Interviewer: How does a minibinder grip a site made largely of loops, where polar backbone groups lie among greasy side chains? The target is cytidine deaminase from a Candidatus Bathyarchaeota archaeon.

Its sequence is: MNLIELGGDEKKLLEAALKALENAYVLWGCRVGAAVQAEDGEIYAGCNVESWISGLGICAERCAIHHAVIHGNRKIRKIAVVIEGNYMDKAAPCGACLQYIKDFGEKRTQIIMAKAENGKIKPETVQAKTIEEMLPYAINWRDKRNV

The 94-residue starting binder is: DKFEEFVEKLKEYIREKLRDRDVKNLHIAGSGMSYLIRLEVDGRAFTLLIEREYFAKYYIIEVYAFKDAESGELVRITILYSKDLDELIRILRQ

In silico complex, binder last:
Amino acid sequence: MNLIELGGDEKKLLEAALKALENAYVLWGCRVGAAVQAEDGEIYAGCNVESWISGLGICAERCAIHHAVIHGNRKIRKIAVVIEGNYMDKAAPCGACLQYIKDFGEKRTQIIMAKAENGKIKPETVQAKTIEEMLPYAINWRDKRNV
Amino acid sequence: DKFEEFVEKLKEYIREKLRDRDVKNLHIAGSGMSYLIRLEVDGRAFTLLIEREYFAKYYIIEVYAFKDAESGELVRITILYSKDLDELIRILRQ
Repeated sequence: MNLIELGGDEKKLLEAALKALENAYVLWGCRVGAAVQAEDGEIYAGCNVESWISGLGICAERCAIHHAVIHGNRKIRKIAVVIEGNYMDKAAPCGACLQYIKDFGEKRTQIIMAKAENGKIKPETVQAKTIEEMLPYAINWRDKRNV
Repeated sequence: DKFEEFVEKLKEYIREKLRDRDVKNLHIAGSGMSYLIRLEVDGRAFTLLIEREYFAKYYIIEVYAFKDAESGELVRITILYSKDLDELIRILRQ
């Protein structure tokens, strides 16, 4: 998938994630922004916030999901993740974030990933996959209970 | 990088050490600071969350054991370090 194939909602999510990335608090890694479209249809953004005690830090994806949750949401429909810099080869969620996205999402929950440079999305890096594609369904008893 | 290589080698180590068991759906997911290794062993299901810390000597391995993949009933959580691989295999064999 490329930027031309994205719908309006996906473009809005990428833009929100890119804007949130500007406020990332980085000590060790790179700036990351994320934005979720929750069940209420609204967009909730987040960025990574690092601490000298790394266990206190939070990734952008979980920050965005928590943002949606404090507004009363329990489900996300889509999430965008934007990573700035050359620190990582791919714009992809870590394992903990994939589990979190699965916990709050559904099989078809879309994960839109991109890298940014100089404050702009690099169009050739845009990709979209479902949570099921990135974390194949083998164990998710919570999804079964929500069916 | 060194962490990703460890996770890949850990997956293959698990495959080798459990070659006498019915292992299904063994795979890695994730990137960066944490990875998941998920598998089924003789009908029981496990999720391993493998985490790095920039200044830690060992990686953290959290083992989530389920009754089976279909029920999703969590039975036990065990926290290990990357040096405790014998214990990891013992848990997966139970």

Designer: It has to cover nonpolar surface while replacing the hydrogen bonds that buried polar groups lose with water. Every structure and binding outcome here is computed, not measured. Each trial makes one swap in the template, the best design so far. Residues are the binder's unless I call them the target's.

Interviewer: L36, on strand 2, rests against target G95 and L135. Is L36→V predicted to make the association less stable?

Designer: Yes, less stable, so leucine stays. Valine may be too short, but the modelled pose is too uncertain to show its contacts.

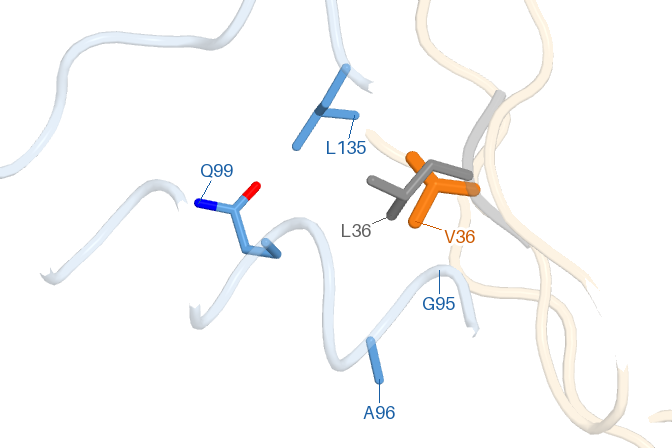
L36→V beside target G95, A96, Q99 and L135, with the old side chain gray, the new one orange and target residues blue. Throughout, dashed lines are the polar contacts of just the one model drawn; the text follows the consensus of the predictions, so the two can differ.

Interviewer: Loop residue S31 hydrogen-bonds to the backbone of target A92 and P93. After S31→A, is the binder predicted to attach better?

Designer: Yes, better, and A31 enters the template. It sits against target A92, which suggests that a small nonpolar group suits this spot better than a hydroxyl that must shed water.

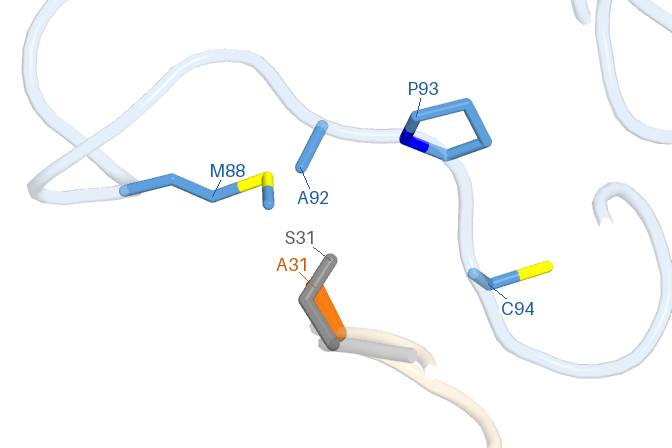
S31→A beside target M88, A92, P93 and C94.

Interviewer: L49, on strand 3, touches target A96. Any predicted binding penalty from L49→D?

Designer: Yes, a penalty. Aspartate finds no lasting partner, and S34 loses a hydrogen bond to the backbone of target G95, though some packing appears elsewhere. A charge probably fits poorly beside alanine's methyl group.

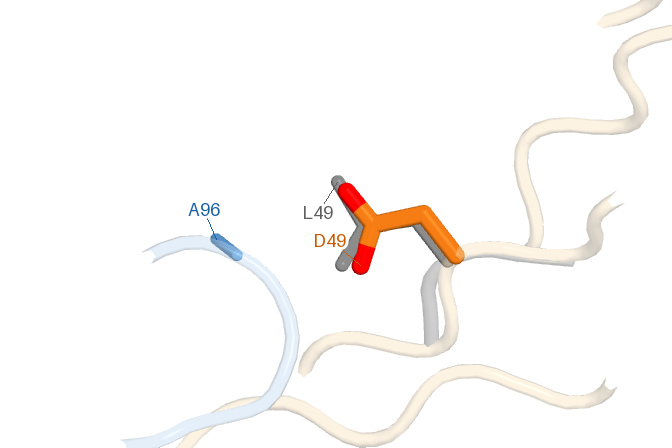
L49→D beside target A96.

Interviewer: R38, on strand 2, lies against target L135 and A138 and hydrogen-bonds to the backbone of target P136 and Y137. Should I expect R38→N to boost binding?

Designer: Yes, a large boost is predicted, and N38 joins the template. It packs against target Y137. Elsewhere, D1 meets target D89 and F3 meets target Y87 and M88, while H27 loses its hydrogen bond to target P136. A compact, neutral side chain may let the target loop settle better than a long, charged one.

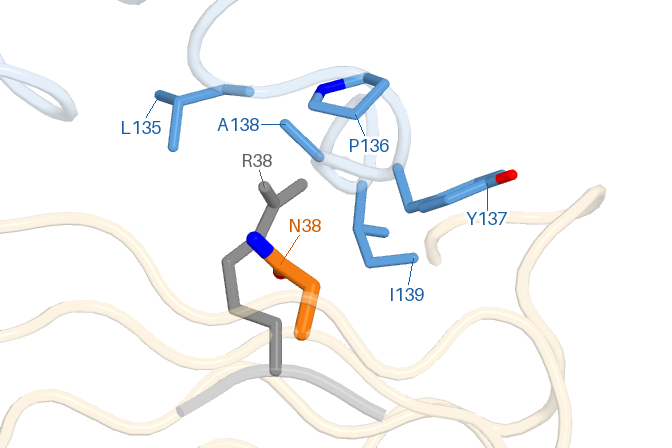
R38→N beside target L135, P136, Y137, A138 and I139.

Interviewer: R76, on strand 5, has no persistent target contact. Does R76→G make the modelled association less stable?

Designer: No, stability is about the same, and the template keeps R76. Glycine makes no lasting contact either. The D1 and F3 contacts vanish without evident cost, so they probably contribute little.

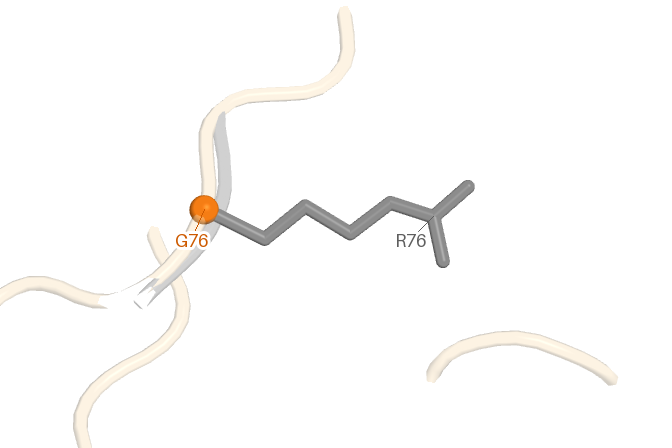
R76→G, with no target residue near enough to draw.

Interviewer: Loop residue E73 grazes target R142 and K144. Is attachment predicted to improve with E73→W?

Designer: No, the binder is expected to attach less well. Tryptophan finds no steady hold, and the D1 and F3 contacts go, although A29 reaches target L135 and Y54 reaches target G29. Glutamate may offer a loose attraction to those two positive side chains.

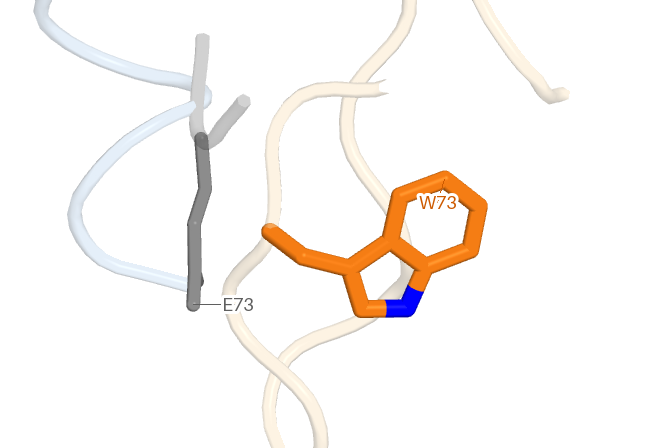
E73→W, with the old binder laid onto the new pose and no target residue near enough to draw.

Interviewer: T47, on strand 3, only brushes target Q99 and I139. Any computed penalty from T47→E?

Designer: None; it's a predicted bonus, and E47 is carried forward. It lies against target I139 and hydrogen-bonds to that residue's backbone and to target W141. The D1 and F3 contacts drop away, while A31 settles against target A92. Glutamate's extra reach probably brings its carboxylate to NH groups that threonine misses.

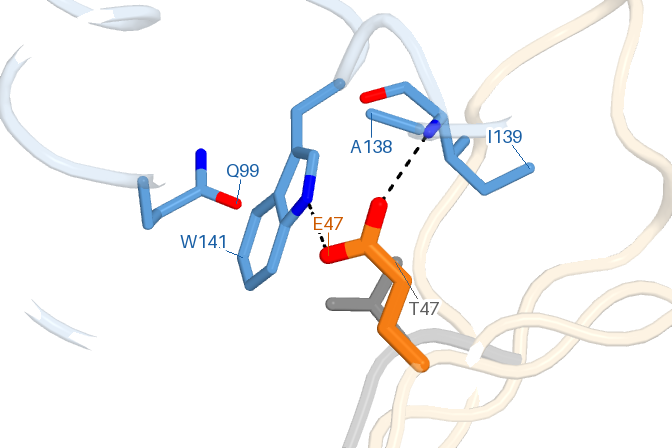
T47→E beside target Q99, A138, I139 and W141.

Interviewer: F66, on strand 4, presses against target I139 and W141. Should I expect a boost from F66→L?

Designer: No, expect a decline. Leucine keeps only target I139, which L74 now also touches. Y64 loses target W141, and E47 loses its hydrogen bonds. The broad aromatic ring may hold this target loop in place for its neighbours.

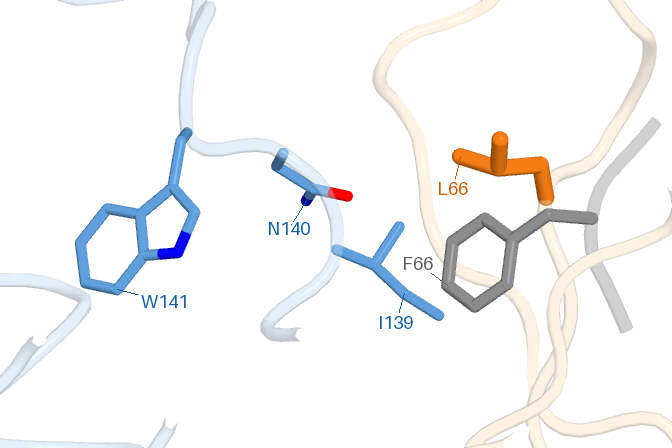
F66→L beside target I139, N140 and W141.

Interviewer: E47 hydrogen-bonds to target I139 and W141. Does E47→L destabilize the predicted association?

Designer: Yes, it becomes less stable. Leucine merely skims target Q99 and W141. Its side chain cannot accept hydrogen bonds, so similar bulk appears to be no substitute for the carboxylate.

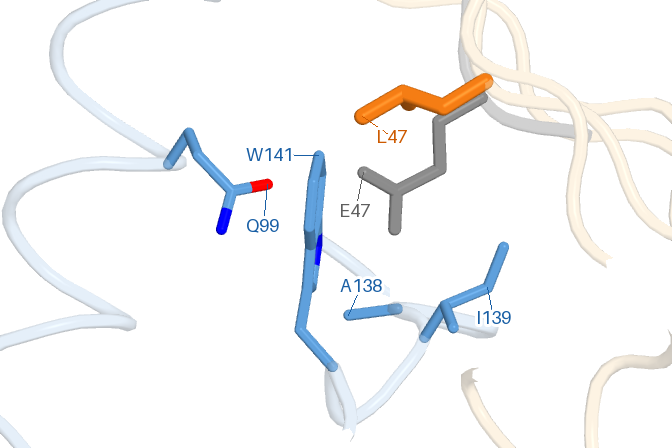
E47→L beside target Q99, A138, I139 and W141.

Interviewer: S34, on strand 2, pairs backbone to backbone with target G95, and its hydroxyl bonds to the backbone of target G95 and A96. Does the modelled binder attach better after S34→M?

Designer: No, far less well. Methionine keeps the backbone pairing and touches target C94, but the hydroxyl's bonds are gone. Serine probably caps the exposed NH groups at the start of this target helix, a job methionine does poorly.

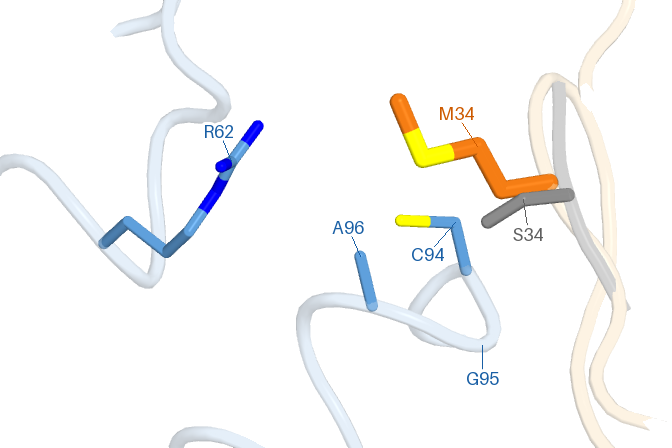
S34→M beside target R62, C94, G95 and A96.

Interviewer: A65, on strand 4, makes no sustained target contact. Is a binding penalty predicted for A65→G?

Designer: Yes, a penalty. Glycine also stays clear of the target, yet E47 loses its bond to the backbone of target I139. The effect looks indirect, perhaps because glycine loosens the supporting sheet.

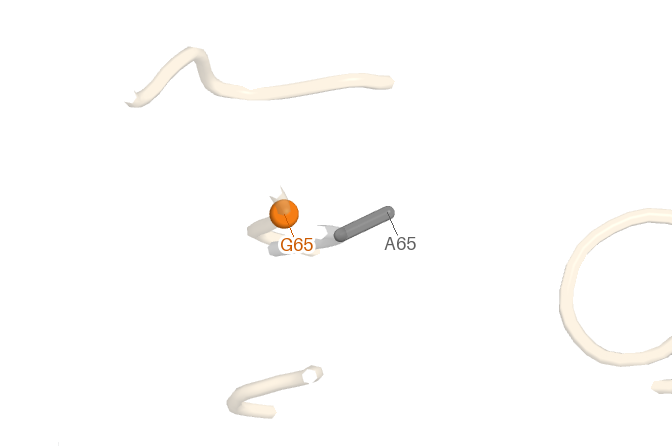
A65→G, with no target residue close enough to show.

Interviewer: L36 still rests on target G95 and L135. Does L36→I make the computed association less stable?

Designer: No, stability is about the same, and the template keeps leucine. Isoleucine holds both contacts, so size may matter more than branching, given valine's result. E47's contacts with target I139 and W141 disappear, however, and the contacts don't explain why that carries no clear cost.

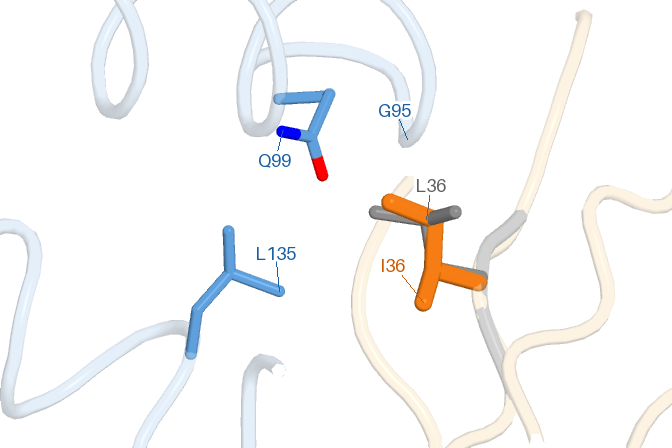
L36→I beside target G95, Q99 and L135.

Interviewer: Return to E47, with its bonds to target I139 and W141. Is the binder expected to attach better after E47→G?

Designer: No, the prediction is far weaker attachment. Glycine hardly reaches target I139. N38 loses target Y137 and G72 its backbone bond to target R142, though A29 gains target L135. Like leucine, glycine lacks the carboxylate, and it may also slacken the strand, which would explain the larger drop.

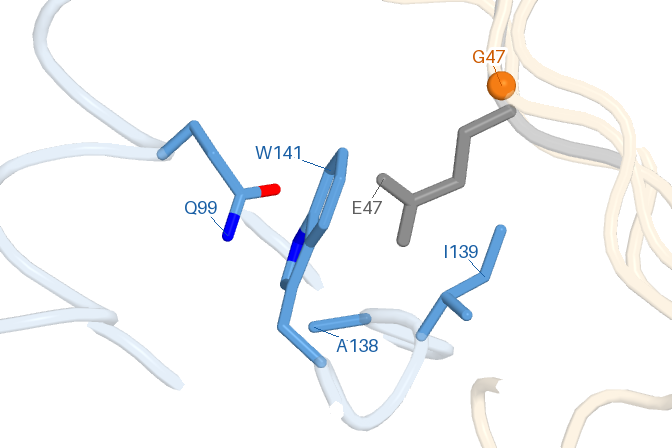
E47→G beside target Q99, A138, I139 and W141.

Interviewer: A29, on strand 1, lightly touches target G95, L98, M134 and L135. Any predicted penalty from A29→Y?

Designer: Yes, a large one. Tyrosine lies against target L135 and P136 and hydrogen-bonds to the backbone of target Y137, but H27 loses target P136 and N38 loses target Y137. The ring probably wedges that loop away from its other partners.

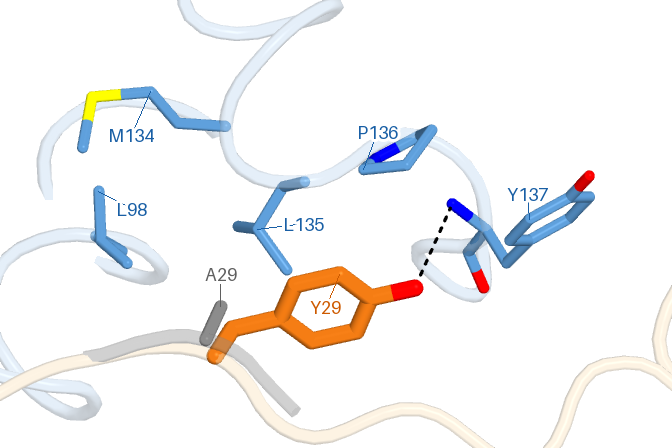
A29→Y beside target L98, M134, L135, P136 and Y137.

Interviewer: Loop residue N25 leans on target Y137. Should I expect N25→F to boost binding?

Designer: No, expect a decline. Phenylalanine still meets target Y137, but E47 loses its hold on target I139 and W141. The larger side chain may shift the loop, though that is uncertain, since L36→I tolerates the same losses.

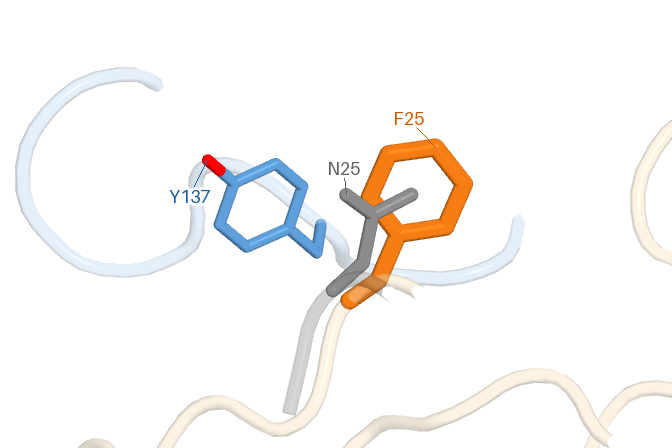
N25→F beside target Y137.

Interviewer: G72, in a loop, forms a backbone-to-backbone hydrogen bond with target R142. Does G72→A make the modelled complex less stable?

Designer: Yes, less stable. That bond goes, and alanine only grazes target I139 and N140. A45 and E47 also lose target I139. Glycine probably permits a backbone shape or a close approach that a methyl group hinders.

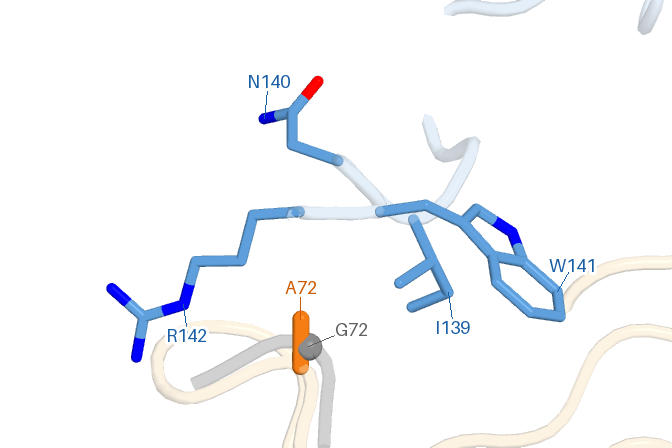
G72→A beside target I139, N140, W141 and R142.

Interviewer: S34 bonds to the backbone of target G95 and A96. Is attachment predicted to be better with S34→H?

Designer: No, far worse. Histidine keeps the backbone pairing and touches target C94, G95 and A96, but the hydroxyl's bonds are lost. L36 also parts from target L135, and L49 from target A96. As with methionine, added bulk seems unable to replace a small helix cap.

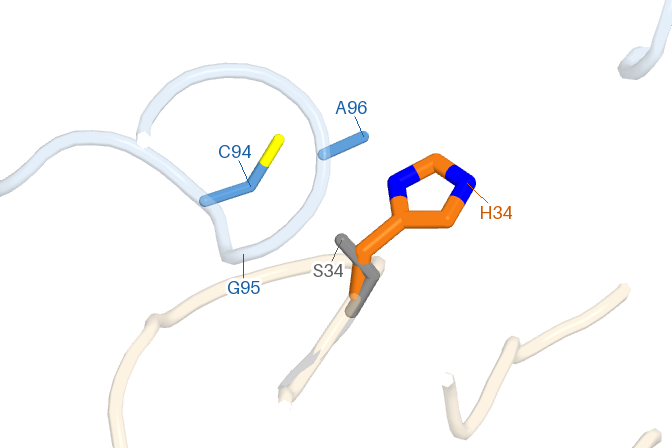
S34→H beside target C94, G95 and A96.

Interviewer: Which design is best overall?

Designer: The one carrying S31→A/R38→N/T47→E. It is predicted to bind far better than the start, with a confidently modelled interface.

Its sequence is: DKFEEFVEKLKEYIREKLRDRDVKNLHIAGAGMSYLINLEVDGRAFELLIEREYFAKYYIIEVYAFKDAESGELVRITILYSKDLDELIRILRQ

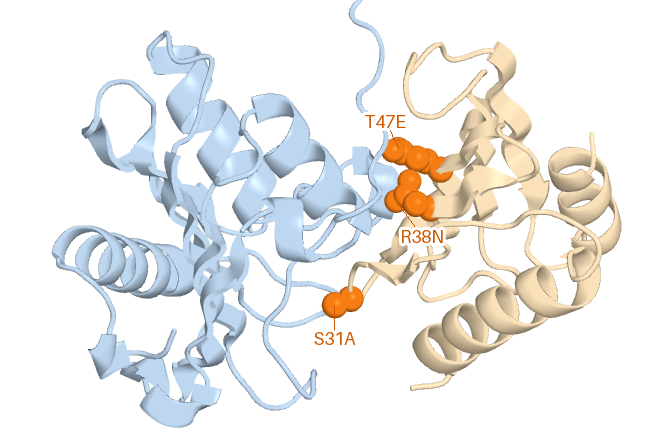
The whole final complex, with the target pale blue, the binder pale orange and side chains that differ from the start as orange spheres.

Interviewer: What does this target want from a binder?

Designer: Around the helix that begins at target G95, the predictions favor a small hydrogen-bonding serine at 34, alanine at 31, and leucine-sized nonpolar side chains at 36 and 49. Along the target loop from L135 to R142, they favor compact asparagine at 38, glutamate at 47 to accept hydrogen bonds, an aromatic ring at 66 and glycine at 72. Away from steady contact, they favor keeping A65 and E73.

They disfavor bulky replacements at 25, 29 and 34, a negative charge at 49, and glycine at strand positions 47 and 65. Extra contacts alone are a poor guide here: the predictions favor side chains that satisfy the target's exposed backbone and leave room for their neighbours to pack.